The binder covers a patch of prefoldin subunit beta from a Candidatus Aenigmatarchaeota archaeon: a helical face mixing charged and nonpolar side chains, a short loop, and an adjoining strand. The binder is a nanobody, numbered sequentially along its chain.

Target: MSELENLIGHLQMQNQQLQSLMMQKQTLMMQSKEIEKALEHVELATDDIYRSVGPILIKTSASDVKSQLEEEKEELDIKIKTLESQEKRLKDKLKENQEKIQNMMPAGQGG

Starting nanobody: DVQLVESGGGLVQAGGSLGLSCAASGTTFSNHVLGWYRQAPGKQREMVATSLGLNLASYADSAKGRFTISRDNAKNTVYLQMNSLKPEDTAVYYCNYRTYSGGKLLADYWGQGTQVTVSS

In silico complex, binder last:
């Protein structure tokens, strides 16, 4: 197996890893935004608040929900920061490897 | 353009159940307040249930224990399951969608309503 084929295989694996990482980050960002908006809505609510746990409704207080959601959002934001750092590092590695492959293929090389 | 379309209303006997749904177009639900309100003849419109996001909801005293609001953000749809219906629940039921930013109401949208009639 040639050196170029090994590098191309490595690049393909790194692209798959990057896609997975970006999907994880996007999911956490959506969850963090949902929490941020729920916090806003809970502060505006004037009636009793209920939490759904499967088919069960559990009465709760606005202050307890606020505390729980703030803690959850902080944890998510930390995880998002970690994923952003990992994403940057992987993108830098991908760019570096793409340049290596191009330097092995001087011009217009077909498949 | 946000548009809200209610469905599921009708005639039902006391003690029965009815499920309402409301589909939205022109927007996404995931970060907004969704609610069900009702207005009986000669009365003011009143809140029945409100989905605050995530798994959180608020209910009027008249609805507690009998009605359940739920949402499906992927389908842009909010539901109201009504059980143990009483003649007093007879009203036009309205879907409501609200957007907030920084604690301030930005937009307030209403459907055309669906009639629910509960016979004794």
């Amino acid at each position: 197996m040639s050196e170029l084929e090994n590098l191309i295989g490595h690049l393909q694996m790194q692209n798959q890893q990057l896609q997975s990482l970006m999907m994880q980050k996007q999911t956490l960002m959506m969850q963090s935004k949902e929490i941020e908006k729920a916090l806003e809505h809970v502060e505006l609510a004037t009636d009793d608040i209920y939490r759904s746990v499967g088919p069960i409704l559990i009465k709760t207080s606005a202050s307890d929900v606020k505390s729980q959601l703030e803690e959850e959002k902080e944890e998510l934001d930390i995880k998002i920061k970690t994923l952003e750092s990992q994403e940057k590092r992987l993108k830098d590695k991908l760019k570096e490897n793409q340049e290596k492959i191009q330097n092995m293929m001087p011009a217009g090389q077909g498949g | 353009d946000v548009q809200l379309v209610e469905s599921g209303g009708g005639l039902v006997q006391a003690g029965g159940s009815l499920g309402l749904s409301c589909a939205a177009s022109g927007t996404t639900f995931s970060n907004h307040v969704l609610g069900w309100y009702r207005q009986a003849p000669g009365k003011q419109r009143e809140m029945v249930a409100t989905s605050l996001g995530l798994n959180l909801a608020s209910y009027a005293d008249s609805a507690k224990g009998r009605f359940t609001i739920s949402r499906d953000n992927a389908k842009n749809t909010v539901y109201l399951q009504m059980n143990s219906l009483k003649p007093e629940d007879t009203a036009v039921y309205y879907c409501n969608y609200r957007t907030y930013s920084g604690g301030k109401l930005l937009a307030d949208y209403w459907g055309q309503g669906t009639q629910v009639t509960v016979s004794s």

Every structure and every shift in binding described here comes from computation, unchecked by experiment. Each round makes one or two swaps in the incumbent, the best design so far.

## Round 1

What comes of L56T with Y100I? In the binder's CDR2, L56 rests against the target's I49, R51 and V65, while Y100 in CDR3 touches target L44 and hydrogen-bonds to K37 through backbone. The pair is far inferior by the score, with no reliable pose. Both replacements are smaller and branch near the backbone, so either may fit poorly.

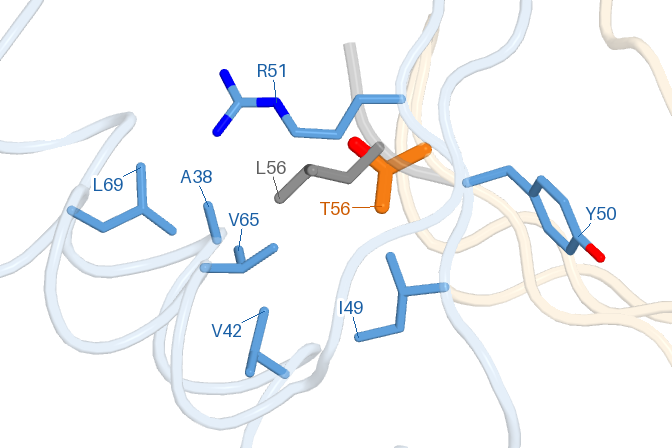
L56T near target I49, R51 and V65, with the old side chain gray, the new one orange and target residues blue. Dashes in these pictures mark polar contacts in a single prediction; the text counts only contacts that most of the models share.

## Round 2

How do N55I and L56K fare? Binder N55, next to L56, hydrogen-bonds to the target's R51 and S52. By the score, the variant is greatly inferior, and its placement is uncertain. Isoleucine cannot make side-chain hydrogen bonds, and lysine brings positive charge toward target R51, so both are plausible causes.

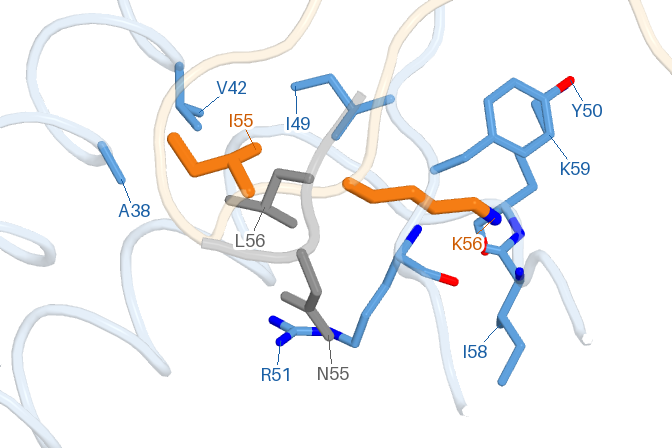
N55I and L56K, laid on the incumbent's pose, near target I49, Y50 and R51.

## Round 3

What about V33I with L54I? V33 in CDR1 touches target H41, and L54 in CDR2 lies against target E34, I35, A38 and L69. Mild as they look, these swaps prove far inferior by the score. No dependable pose emerges, so contacts cannot explain the drop.

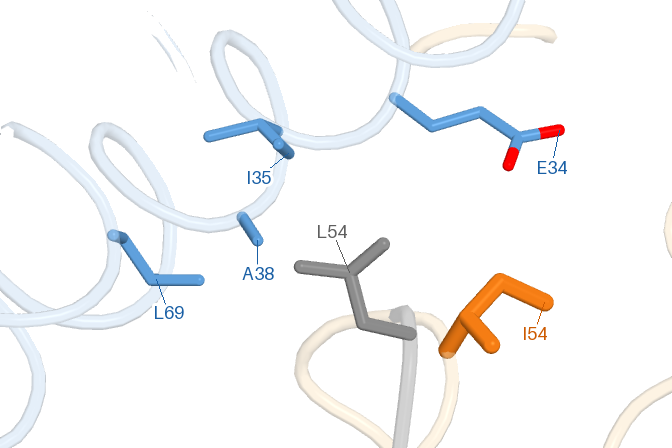
L54I beside target E34, I35, A38 and L69.

## Round 4

What happens with L52T and L56E? Binder L52 lies against the target's H41 and I49, with a backbone hydrogen bond to H41, and L56 shares the I49 contact. The result is heavily inferior by the score and cannot be placed with confidence. Two polar replacements probably suit this nonpolar patch badly, even though glutamate could pair with target R51.

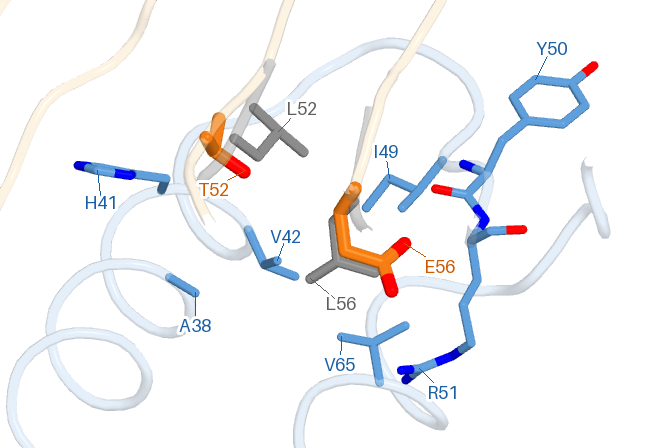
L52T and L56E, laid on the incumbent's pose, near target H41, I49 and R51.

## Round 5

Where do A57K and G102T lead? Binder A57 pairs backbone to backbone with target Y50, and G102 in CDR3 makes a backbone hydrogen bond to target E40. They lead to a design far inferior by the score, without a credible pose. Larger side chains may disturb either backbone contact.

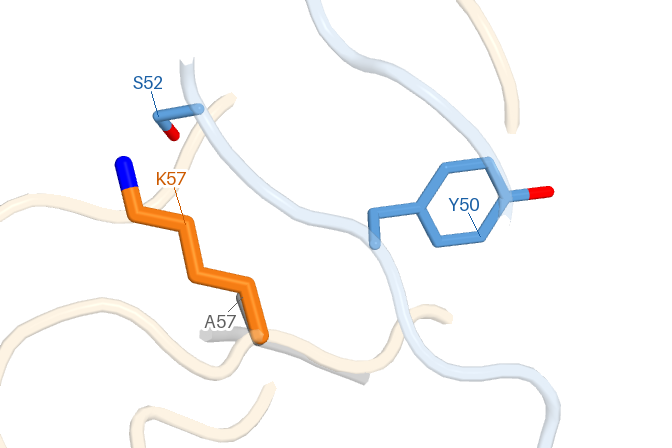
A57K, laid on the incumbent's pose, beside target Y50 and S52.

## Round 6

How does L56K do alongside Y100Q? These replace the binder's leucine over target I49 and V65 and its tyrosine over target L44. The combination is inferior by a wide margin in the score, and no trustworthy pose results. Lost nonpolar packing is a likely cause, though L56 has always changed with a partner, leaving its share uncertain.

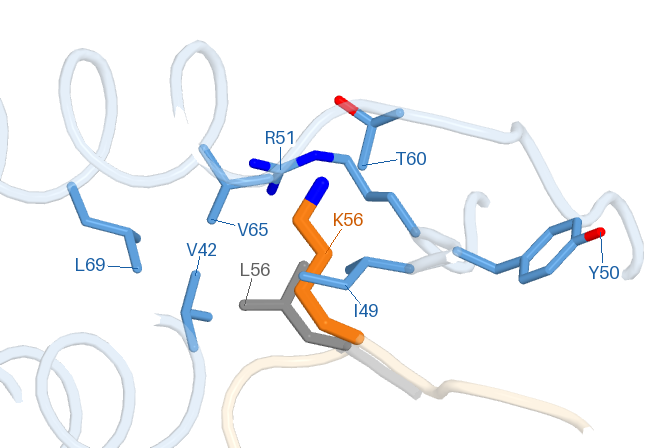
L56K, laid on the incumbent's pose, among target I49, R51 and V65.

## Round 7

What do L52N and L54V bring? The two binder leucines cover the target from E34 and A38 across to H41 and I49. By the score, this design is far inferior, with no settled pose. Asparagine is polar and valine shorter, so both may weaken the modelled packing.

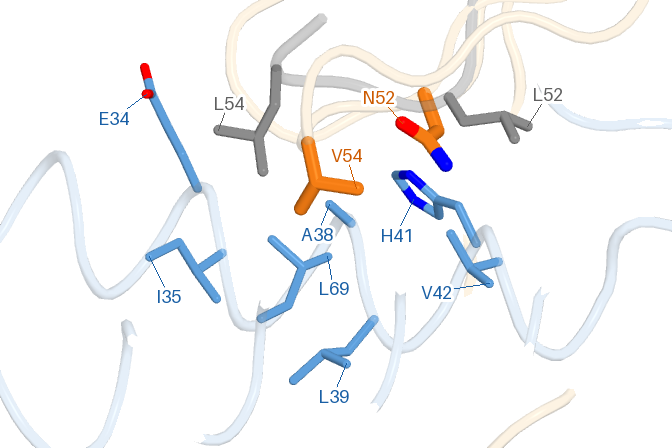
L52N and L54V, laid on the incumbent's pose, near target I35, A38 and H41.

## Round 8

What does A57P do alone? Binder A57 meets the target strand through its backbone bond with Y50. This one swap is far inferior by the score and leaves the pose unresolved. Proline lacks a backbone NH and restricts the chain's shape, which probably spoils the strand pairing.

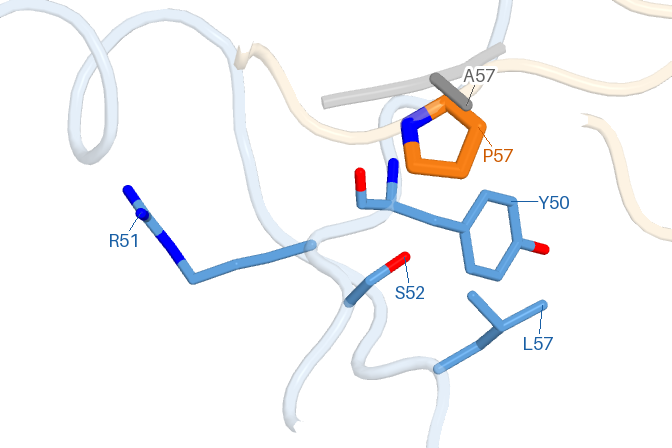
A57P, laid on the incumbent's pose, beside target Y50, R51 and S52.

## Round 9

How does S101D play out? S101 in CDR3 only grazes the target's K37 and E40. The variant is superior by the score and becomes the incumbent. D101 makes a backbone hydrogen bond to target E40. Its negative charge may also suit nearby K37, although this model shows no salt bridge.

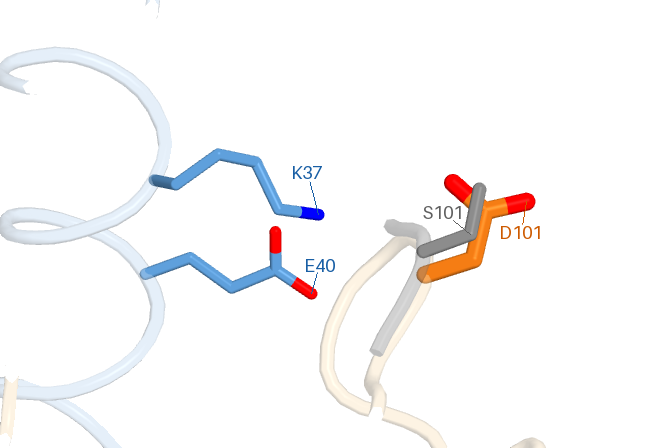
S101D beside target K37 and E40.

## Round 10

What follows from H32A with V33L? Both lie in CDR1, where H32 brushes target H41 and V33 rests on it. Superior by the score, the pair is carried forward.

A32 and L33 keep much the same contacts, and the differences lie elsewhere. Binder L52 reaches target V42, and D101 forms a salt bridge with target K37. Meanwhile L56 leaves target I49, and D101 and G103 lose their backbone bonds to target E40. The binder may be seated a little differently, but neither swap can be credited alone.

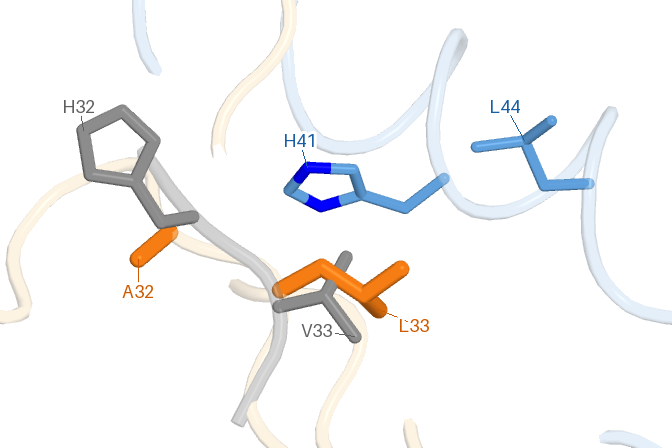
H32A and V33L near target H41 and L44.

## Round 11

What of L52N with D101Y? Binder L52 now touches target H41, V42, A45 and I49, and D101 pairs with target K37. The design comes out far inferior by the score, with no convincing pose. Giving up a nonpolar contact, a charge pair or both could account for it.

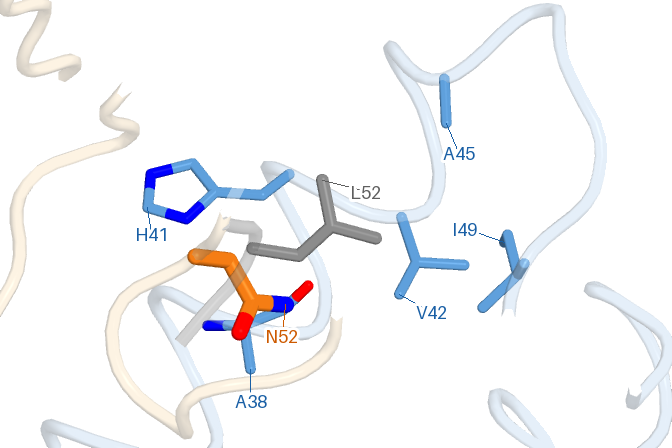
L52N, laid on the incumbent's pose, among target H41, V42, A45 and I49.

## Round 12

How do L54G and Y100K compare? Binder L54 contacts target I35, A38 and L69, and Y100 still lies on target L44. The score marks them as much inferior, and the pose is again uncertain. Glycine removes a side chain outright, while lysine trades an aromatic ring for a flexible charge, and either may be costly.

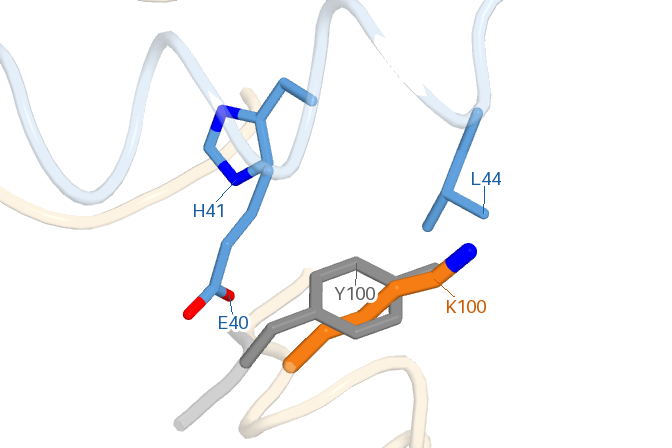
Y100K near target E40, H41 and L44.

## Round 13

What does S58D change? S58 in CDR2 hydrogen-bonds to the backbone of target D47 and D48. The variant is about level by the score, so the incumbent stays.

D58 touches target A45 and T46 instead, hydrogen-bonding to T46, and binder L56 regains target I49. However, binder M47 loses target D47, and N55 loses target R51. Gains and losses appear to cancel.

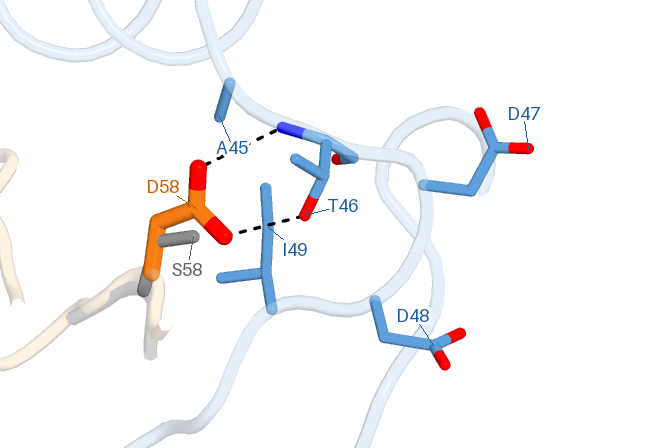
S58D beside target A45, T46, D47 and D48.

## Round 14

What happens when L52V joins L54N? The first binder leucine spans target H41, V42, A45 and I49, and the second covers I35, A38 and L69. Together the swaps are far inferior by the score.

V52 keeps only its contacts with target H41. N54 hydrogen-bonds to target E34 but loses the leucine's packing, and binder N55 loses target R51 and one bond to S52. One new hydrogen bond seems poor compensation.

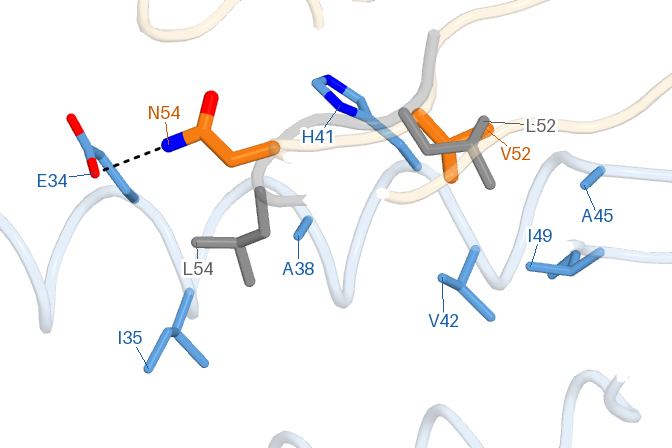
L52V and L54N near target E34, A38, H41 and I49.

## Round 15

And L52T on its own? Binder L52 reaches from target H41 to V42, A45 and I49. By the score, the swap is sharply inferior.

T52 keeps the backbone bond and packing with target H41 but misses the other three residues. Binder L56 regains target I49 and G103 regains E40, while M47 loses target D47 and N55 loses R51. Leucine's nonpolar reach probably matters, which fits the poor showing of every variant with threonine, valine or asparagine here.

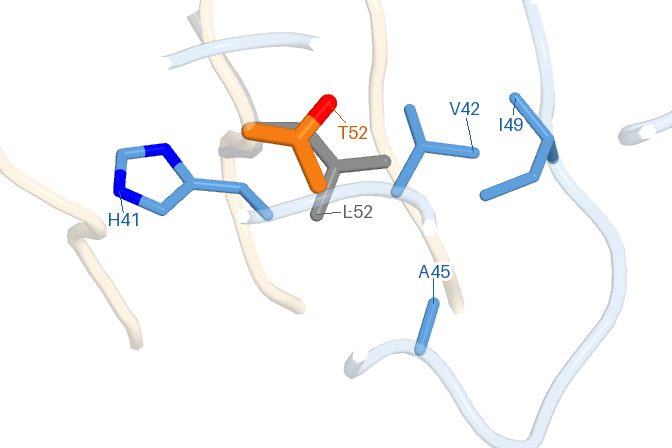
L52T among target H41, V42, A45 and I49.

## Round 16

What do S30R and G53H make of the interface? Neither S30 in CDR1 nor G53 in CDR2 has a lasting contact with the target. The pair is superior by the score and takes over as the incumbent.

Binder R30 lies against target M30 and E34, forming a salt bridge with E34, and H53 settles on target E34 and A38. Binder N55 adds packing on target S52, L56 recovers I49, and G103 bonds to E40 again. Binder L54 gives up target I35, A38 and L69, so those contacts appear dispensable in this setting. Added helix coverage and a complementary charge probably help, though the two swaps are not tested separately.

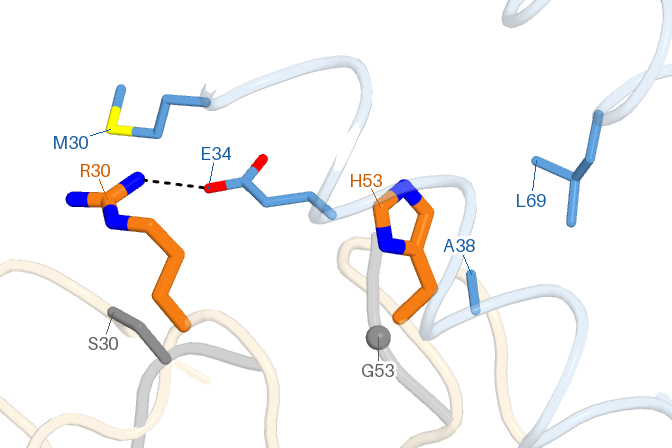
S30R and G53H near target M30, E34 and A38.

## Round 17

How do G102W and G103Y turn out? Both binder glycines make backbone hydrogen bonds to target E40. The variant is far inferior by the score, and the incumbent stands.

Both bonds vanish. W102 lies against target L39 and E40, while Y103 finds no stable partner. Binder L54 and K64 gain contacts with target I35 and Y50, respectively, but L52, N55 and L56 each lose one. The loop may need glycine's flexibility to present its backbone.

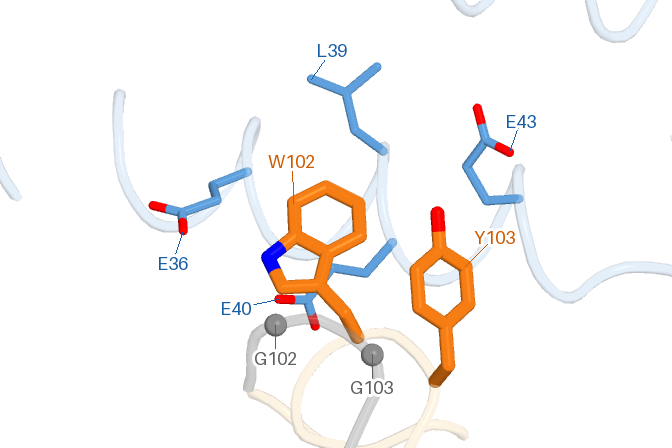
G102W and G103Y near target L39, E40 and E43.

## What the target asks for

The best design is that of round 16, carrying S30R, H32A, V33L, G53H and S101D. It is far superior to the start by the score, and its interface is predicted with confidence.

Final nanobody: DVQLVESGGGLVQAGGSLGLSCAASGTTFRNALLGWYRQAPGKQREMVATSLHLNLASYADSAKGRFTISRDNAKNTVYLQMNSLKPEDTAVYYCNYRTYDGGKLLADYWGQGTQVTVSS

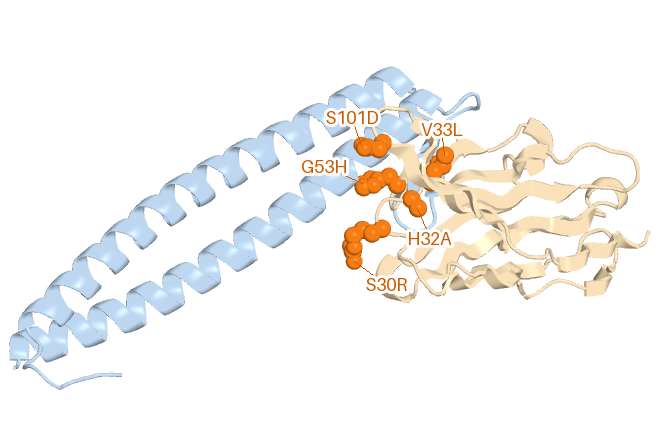
The final complex, with the target pale blue, the binder pale orange and the changed side chains as orange spheres.

The predictions favor a nonpolar center, with binder L52 over target H41, V42, A45 and I49. Binder L56 on target I49 and V65, and Y100 on target L44, also look worth keeping, though they are only changed in pairs. Backbone contacts flank this center: binder N55 and A57 pair with the target strand, and G102 and G103 meet target E40.

Along the helix, the favored design adds matching charges, binder R30 for target E34 and D101 for target K37, with L33 on target H41 and H53 on target A38. Position 58 accepts serine or aspartate. The predictions argue against shorter or polar residues at binder position 52, proline at 57, and bulky rings at 102 and 103 together.